Student: The target is an ArsR-type helix-turn-helix domain protein from Loktanella, and the binder is a nanobody, numbered sequentially along its chain.

Target: MIMDENALAAAATVLHEMGGTVRLSVLCALRGGPRTVSQLQGAVDVPQALVSNHLRRLRAAGLVRSDRSPDDARIIFYSIADDRIHRVLDALSL

Starting nanobody: QVQLQESGGGLVQAGGSLRLSCAASGTISSGNIMGWYRQAPGKEREFVAAISDDGFKDYADSVKGRFTISRDNAKNTVYLQMNSLKPEDTAVYYCAVMVESDSSGTSTTYWGQGTQVTVSS

Backbone model:
């Protein structure tokens, strides 16, 4: 069977982005539900610049999404945007 | 191993400007983040600004609009232009380079030795 090169490239991007330990830690913290940047900063023990930059990368890759709070538009919640992430984390016993 | 050399600190009157530079030597993988942190006497080190190698910038709220971060990727050098300086900006400013291992995906942060910035009233 000839592999679809577009599907391979997309999968490789997902796996590459998940392979950073900071990004993986952020995804694990988001399994429990939407989180603000402050909540993620508290859950992940890394310099602040890493959380912000890695959220940007995860969002660009389609792995997380950001939504403004309906009660206060200044508050932004991040959540897992691709349900496959949960299955990958389960397979890795995370 | 990454080595960092800061420069550009000094004494300046409130309202003045300073430009900090930090040159990184050694091999730095792509996807790195360069930045500045500061520590005033008796306080914890706090984030100031950071810039990724593809140009994404992040700033602490206390410096937005006054400080500008930039980098020269060819020289592996990050800059911090500090305008409208206030006495509360007085601190030792530390350069940081945050790198991700290509093989393991782990992050390592390298710190400079710091440069003193003193803003007098």
């Amino acid at each position: 069977m000839i592999m679809d090169e577009n599907a391979l490239a997309a999968a490789a991007t997902v796996l590459h982005e998940m392979g950073g330990t900071v990004r993986l830690s952020v995804l694990c913290a988001l399994r429990g539900g939407p989180r603000t940047v402050s909540q993620l900063q508290g859950a992940v023990d890394v310099p602040q610049a890493l959380v912000s930059n890695h959220l940007r990368r995860l969002r660009a890759a389609g792995l997380v999404r950001s939504d403004r709070s309906p009660d206060d538009a200044r508050i932004i919640f991040y959540s897992i945007a691709d349900d496959r992430i949960h299955r990958v984390l389960d397979a890795l016993s995370l | 191993q990454v080595q960092l050399q800061e420069s550009g600190g000094g004494l300046v009157q409130a309202g003045g400007s300073l430009r900090l530079s930090c040159a990184a030597s050694g091999t730095i993988s792509s996807g790195n983040i360069m930045g500045w942190y500061r520590q005033a006497p008796g306080k914890e080190r706090e984030f100031v600004a950071a810039i990724s190698d593809d140009g994404f910038k992040d700033y602490a709220d206390s410096v937005k609009g006054r400080f500008t971060i930039s980098r020269d990727n060819a020289k592996n050098t990050v800059y911090l232009q500090m305008n409208s300086l206030k006495p509360e900006d007085t601190a030792v400013y530390y350069c940081a380079v945050m790198v991700e291992s290509d093989s393991s995906g782990t992050s390592t942060t390298y710190w400079g030795q710091g440069t003193q910035v003193t803003v007098s009233s």

Where is the site?

Tutor: It is mostly helical, covering target residues Gly19 to Arg23 and much of Val46 to Arg57. Every structure and binding verdict here comes from computation, not experiment. Each variant is compared with the template, the best design so far.

Student: What does Ser52Ala/Ser107Ile do? Ser52 in CDR2 grazes the target's Asn53 and Arg56, and Ser107 in CDR3 grazes its Thr21, Val22 and Leu50.

Tutor: It comes out far behind in the prediction, with no reliable binding pose. Losing such faint contacts doesn't explain that.

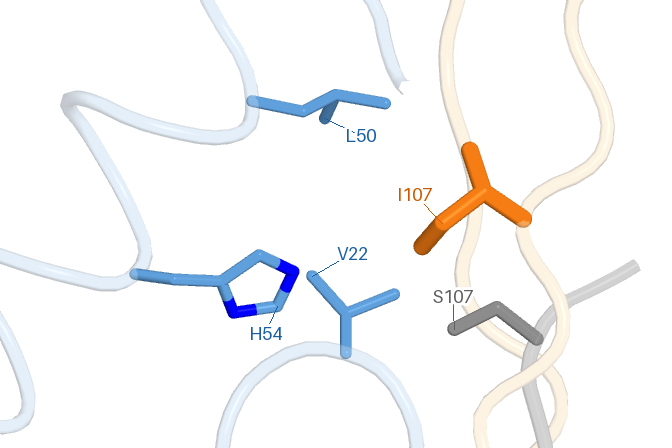
Ser107Ile near target Val22, Leu50 and His54, with the old side chain gray, the new orange and the target blue. Here and below, any dashes link polar atoms that lie close in one sampled model; some don't hold up in repeat predictions, and the text doesn't count them.

Student: And Asp54Ala/Phe56Met? In CDR2, Asp54 forms a salt bridge with target Arg56, and Phe56 rests against that arginine.

Tutor: The pair is predicted to be very damaging, leaving the placement uncertain. Alanine cannot balance arginine's charge, a plausible cause, though methionine may contribute.

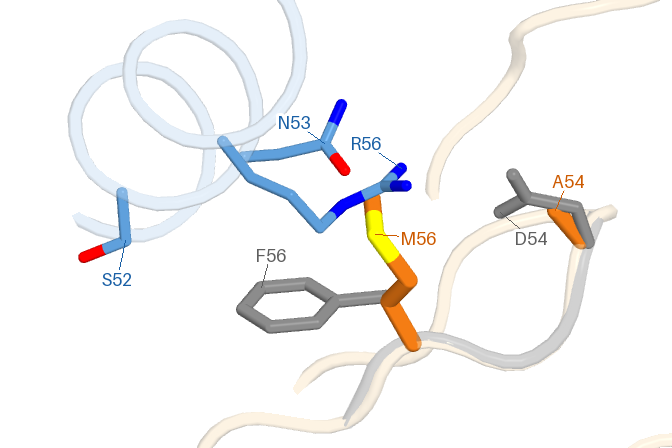
Asp54Ala/Phe56Met overlaid on the template's pose, beside target Ser52, Asn53 and Arg56.

Student: What about Ala50Arg/Gly105Ile/Ser107Trp? Ala50 in CDR2 brushes target Ala49, Gly105 in CDR3 hydrogen-bonds through its backbone to target Thr21, and Ser107 makes its light contacts.

Tutor: This ranks far lower and has no convincing pose. Each replacement is much bulkier, so crowding is possible.

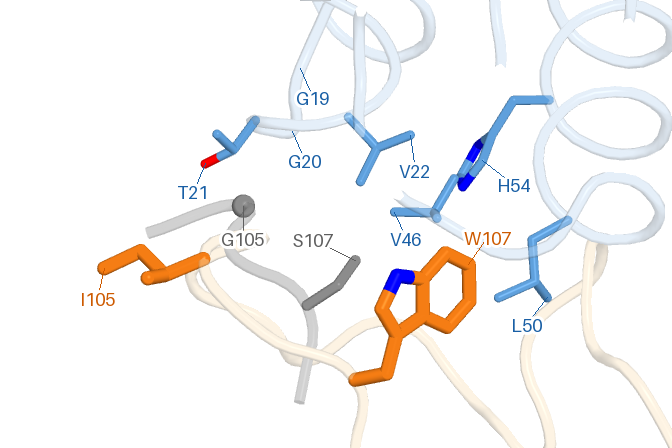
Gly105Ile/Ser107Trp near target Thr21, Val22 and Leu50.

Student: How does Ile33Leu/Asp58Glu/Ser107Ile fare? Ile33 in CDR1 packs against target Leu50 and Asn53, Asp58 in CDR2 hydrogen-bonds to target Ser52, and Ser107 is still marginal.

Tutor: It comes out ahead in the prediction and becomes the template. The pose shifts: Leu33 covers target Pro47, Ala49 and Leu50, and Ile107 meets Val22. Glu58 lies against target Pro47 and Gln48, hydrogen-bonding to the backbone of Gln48 and Ala49. Binder Gly31 gains a backbone hydrogen bond to His54, while framework Phe47 trades Gln48 and Ala49 for Pro47. Better nonpolar packing and glutamate's longer reach may both help, but no edit is isolated.

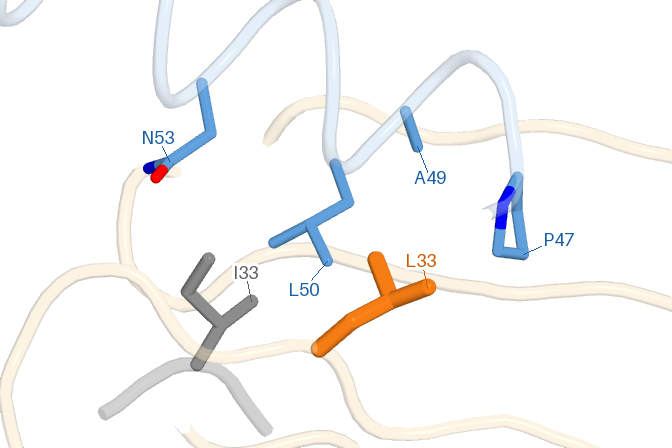
Ile33Leu beside target Pro47, Ala49, Leu50 and Asn53.

Student: Then Leu33Tyr/Glu100Asp? Leu33 occupies that nonpolar patch, and Glu100 in CDR3 forms a salt bridge with target Arg23.

Tutor: The variant ranks much lower, without a dependable pose. Tyrosine may be too large, or aspartate too short to reach the arginine.

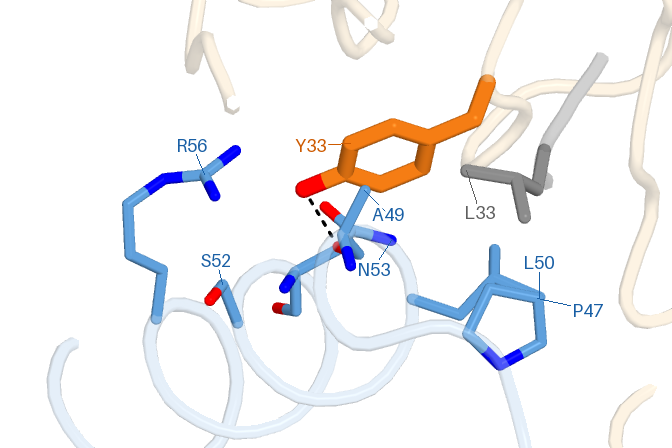
Leu33Tyr near target Pro47, Ala49 and Leu50.

Student: And Asp54Asn/Glu100Asp? Asp54 now packs and hydrogen-bonds with target Asn53 as well as engaging Arg56, while Glu100 pairs with Arg23.

Tutor: The prediction puts it far behind, with docking unresolved. Removing one charge and shortening the other acid could weaken both salt bridges.

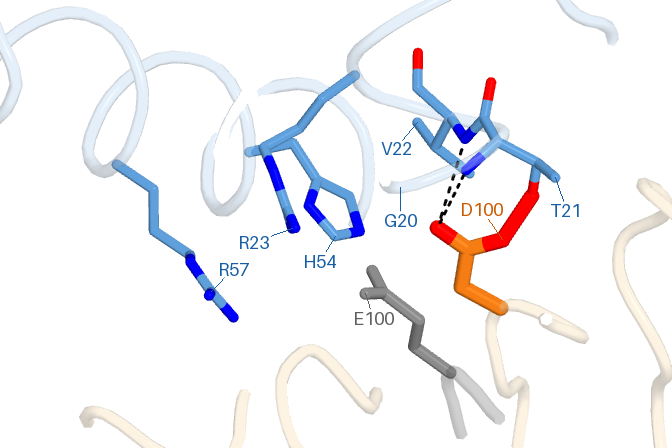
Glu100Asp near target Arg23, His54 and Arg57.

Student: What of Gly31Ser/Leu33Phe, both in CDR1? Gly31's backbone bonds to target His54, and Leu33 sits on Pro47, Ala49 and Leu50.

Tutor: It is predicted to be severely damaging, and no clear pose emerges. As with tyrosine, a rigid ring may fit position 33 poorly, though serine's role is unknown.

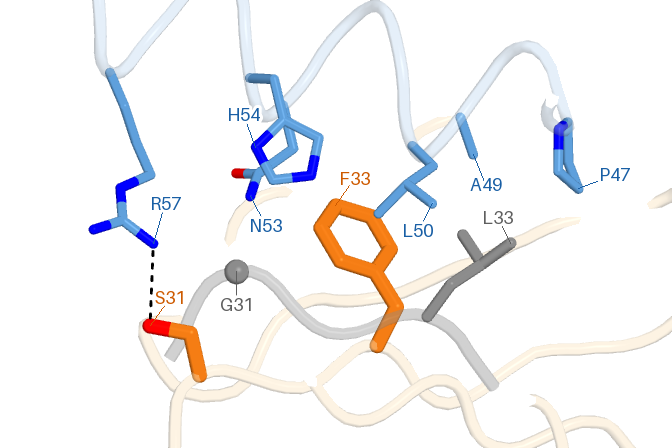
Gly31Ser/Leu33Phe near target Pro47, Leu50 and His54.

Student: How about Gly31Asn/Phe56Leu? Gly31 has that backbone bond, and Phe56 lies across target Ala49, Ser52, Asn53 and Arg56.

Tutor: This ranks higher and takes over as template. Asn31 keeps the backbone bond, packs against target Asn53 and His54, and hydrogen-bonds to Asn53 and Arg57. Leu56 retains its predecessor's contacts except Ala49, while binder Asp54 loses some packing. Asparagine's amide can donate and accept hydrogen bonds, which probably suits this polar face, but the edits share the credit.

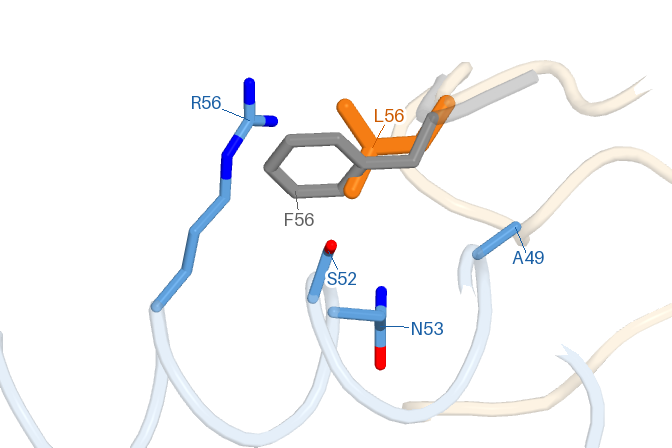
Phe56Leu beside target Ala49, Ser52, Asn53 and Arg56.

Student: And Leu33Phe/Ser52Arg/Gly105Asn? Leu33 covers its patch, Ser52 now packs against target Asn53, and Gly105 bonds to Thr21.

Tutor: It falls far behind in the prediction, with no trustworthy arrangement. Besides the ring at 33, arginine could crowd Asn53, and losing glycine could strain the loop.

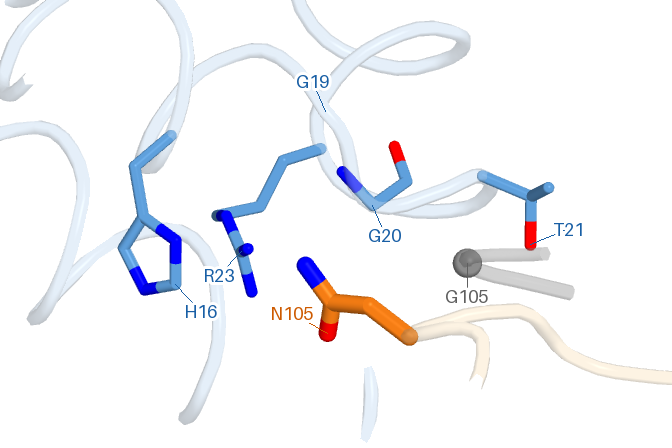
Gly105Asn near target Gly19, Gly20 and Thr21.

Student: What happens with Asn31Phe/Leu33Glu/Ser52Trp? Asn31 bonds to target Asn53, His54 and Arg57, Leu33 covers the nonpolar patch, and Ser52 adjoins Asn53.

Tutor: A much lower ranking results, and the pose is uncertain. Phenylalanine lacks the amide, glutamate would put charge on a nonpolar surface, and tryptophan needs room. Any could be responsible.

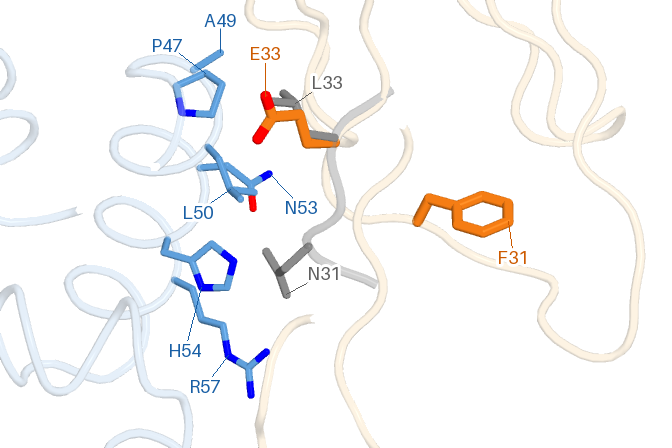
Asn31Phe/Leu33Glu overlaid on the template's pose, near target Leu50, Asn53 and Arg57.

Student: And Asn32Arg/Glu100Asn? Asn32 in CDR1 only skims target Leu50 and Asn53, whereas Glu100 pairs with Arg23.

Tutor: These edits are predicted to be highly damaging, with no settled pose. They remove an acid and add a positive charge, probably a poor match for an arginine-bearing site.

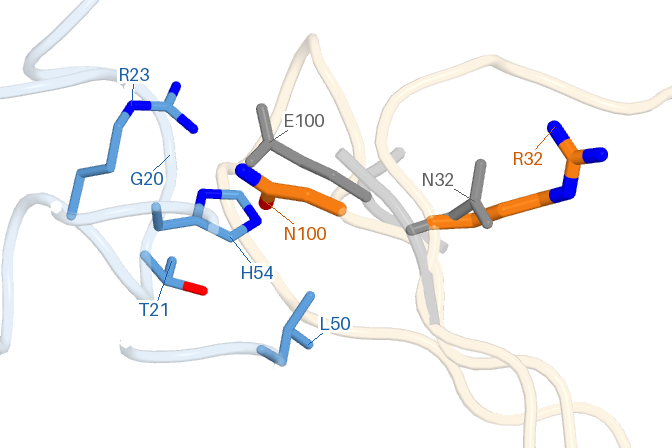
Asn32Arg/Glu100Asn overlaid on the template's pose, near target Arg23, Leu50 and His54.

Student: What about Ser52Arg/Glu58Arg? Ser52 touches target Asn53, and Glu58 bonds to the backbone of Gln48 and Ala49.

Tutor: This ranks far lower and isn't placed reliably. Backbone NH groups near a helix's start welcome an acceptor like glutamate, a role arginine's side chain cannot fill. Bulk at 52 may also matter.

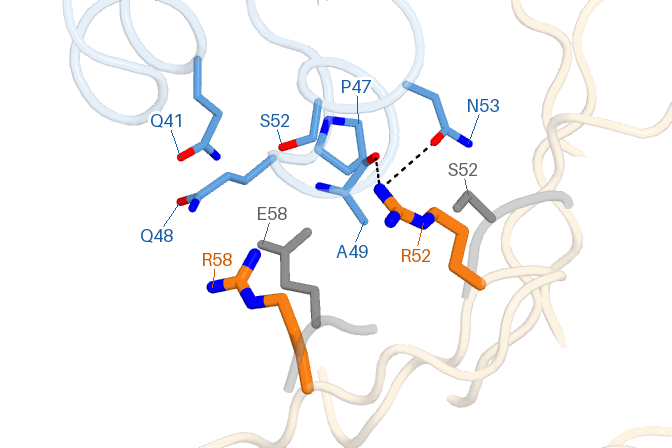
Ser52Arg/Glu58Arg near target Gln48, Ala49 and Asn53.

Student: And Leu33Ile/Glu58Val? Both current residues touch target Pro47, with Leu33 also on Ala49 and Leu50, and Glu58 making those backbone bonds.

Tutor: It comes out far behind in the prediction, lacking a credible pose. Isoleucine was present at the start, so suspicion leans toward valine, whose side chain cannot hydrogen-bond. The shifted pose might also prefer leucine.

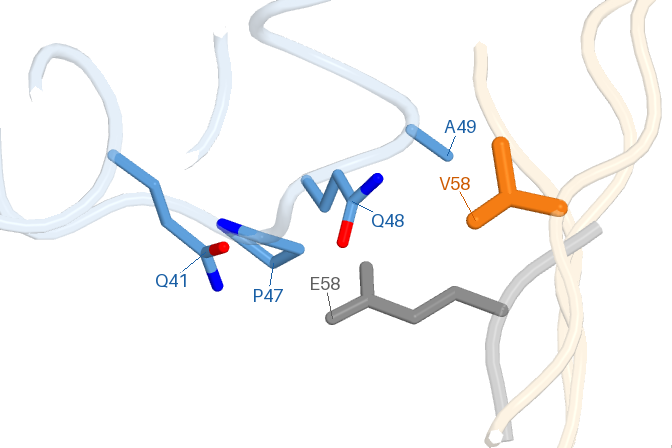
Glu58Val beside target Pro47, Gln48 and Ala49.

Student: How does Leu33Glu/Leu56Tyr/Glu100Trp do? Leu33 covers its patch, Leu56 meets target Ser52, Asn53 and Arg56, and Glu100 pairs with Arg23.

Tutor: It ranks much lower, with no firm placement. Charge at 33 and loss of the acid at 100 are likelier culprits than tyrosine, since earlier templates held a ring at 56.

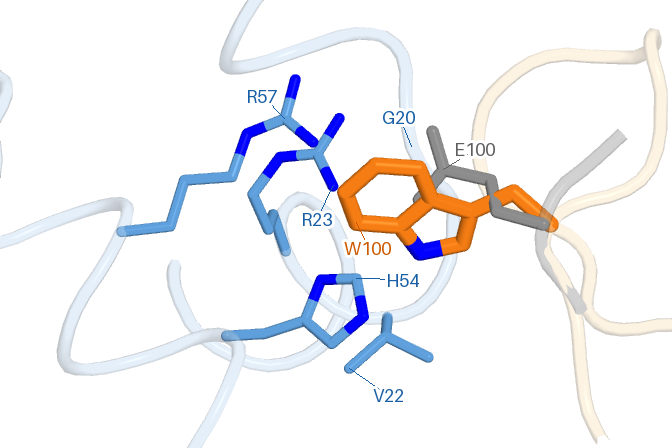
Glu100Trp overlaid on the template's pose, near target Arg23, His54 and Arg57.

Student: What about Leu33Pro/Ser52Lys? Leu33 rests on target Pro47, Ala49 and Leu50, and Ser52 on Asn53.

Tutor: The predicted damage is large, and the pose is again unclear. Proline may distort the backbone, while lysine brings length and positive charge near target Arg56.

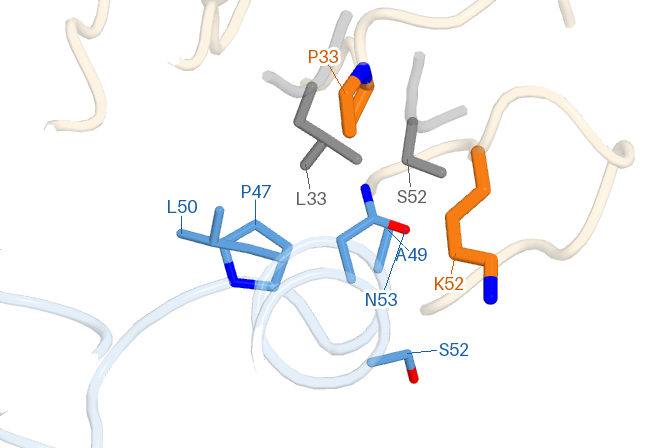
Leu33Pro/Ser52Lys near target Ala49, Leu50 and Asn53.

Student: And Ser52Ala/Leu56Ile? Ser52 packs against target Asn53, and Leu56 against target Ser52, Asn53 and Arg56.

Tutor: The pair is predicted to be advantageous and becomes the template. Ala52 keeps the Asn53 contact, Ile56 adds target Ala49 to leucine's partners, and binder Asp54 packs against Asn53 again. A snugger fit may explain it. Ser52Ala and Ser107Ile ranked far lower together in the starting design, yet both are now present, so context evidently matters.

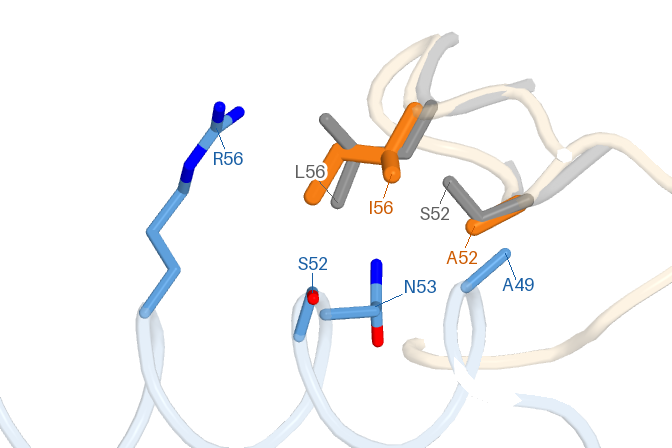
Ser52Ala/Leu56Ile beside target Ala49, Ser52, Asn53 and Arg56.

Student: Which design is best overall?

Tutor: That one, carrying Gly31Asn/Ile33Leu/Ser52Ala/Phe56Ile/Asp58Glu/Ser107Ile. It ranks far above the start, and its interface is predicted with confidence.

Final nanobody: QVQLQESGGGLVQAGGSLRLSCAASGTISSNNLMGWYRQAPGKEREFVAAIADDGIKEYADSVKGRFTISRDNAKNTVYLQMNSLKPEDTAVYYCAVMVESDSSGTITTYWGQGTQVTVSS

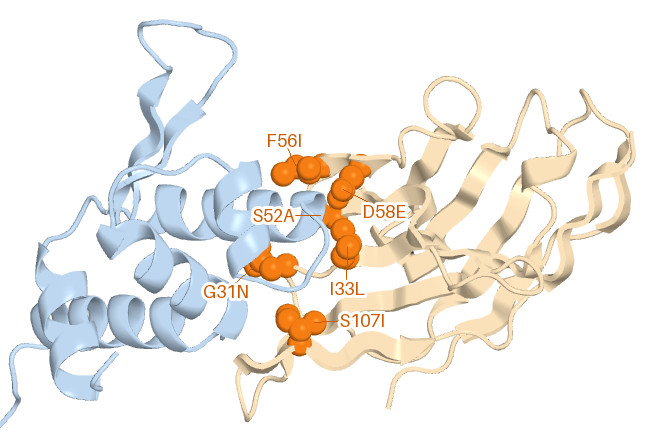
The final complex, with the target pale blue, the binder pale orange and side chains changed from the start as orange spheres.

Student: So what does this target want from a binder?

Tutor: The predictions favor nonpolar side chains over the target's Val22, Val46, Pro47, Ala49 and Leu50, supplied by binder Leu33, Phe47, Met98 and Ile107. Around these, they favor acids: Glu100 for target Arg23, Asp54 for Arg56, and Glu58 for the backbone of Gln48 and Ala49. Target Asn53 takes hydrogen bonds from binder Asn31, Asp53 and Asp54, with Asn31 also reaching His54 and Arg57. A small residue at binder position 52, isoleucine at 56 and glycine at 105, bonded to target Thr21, complete the fit.

They disfavor rings, charge or proline at 33, bulk at 52, added positive charge, and losing those acids or shortening Glu100. Because edits always came in groups, each preference remains an inference.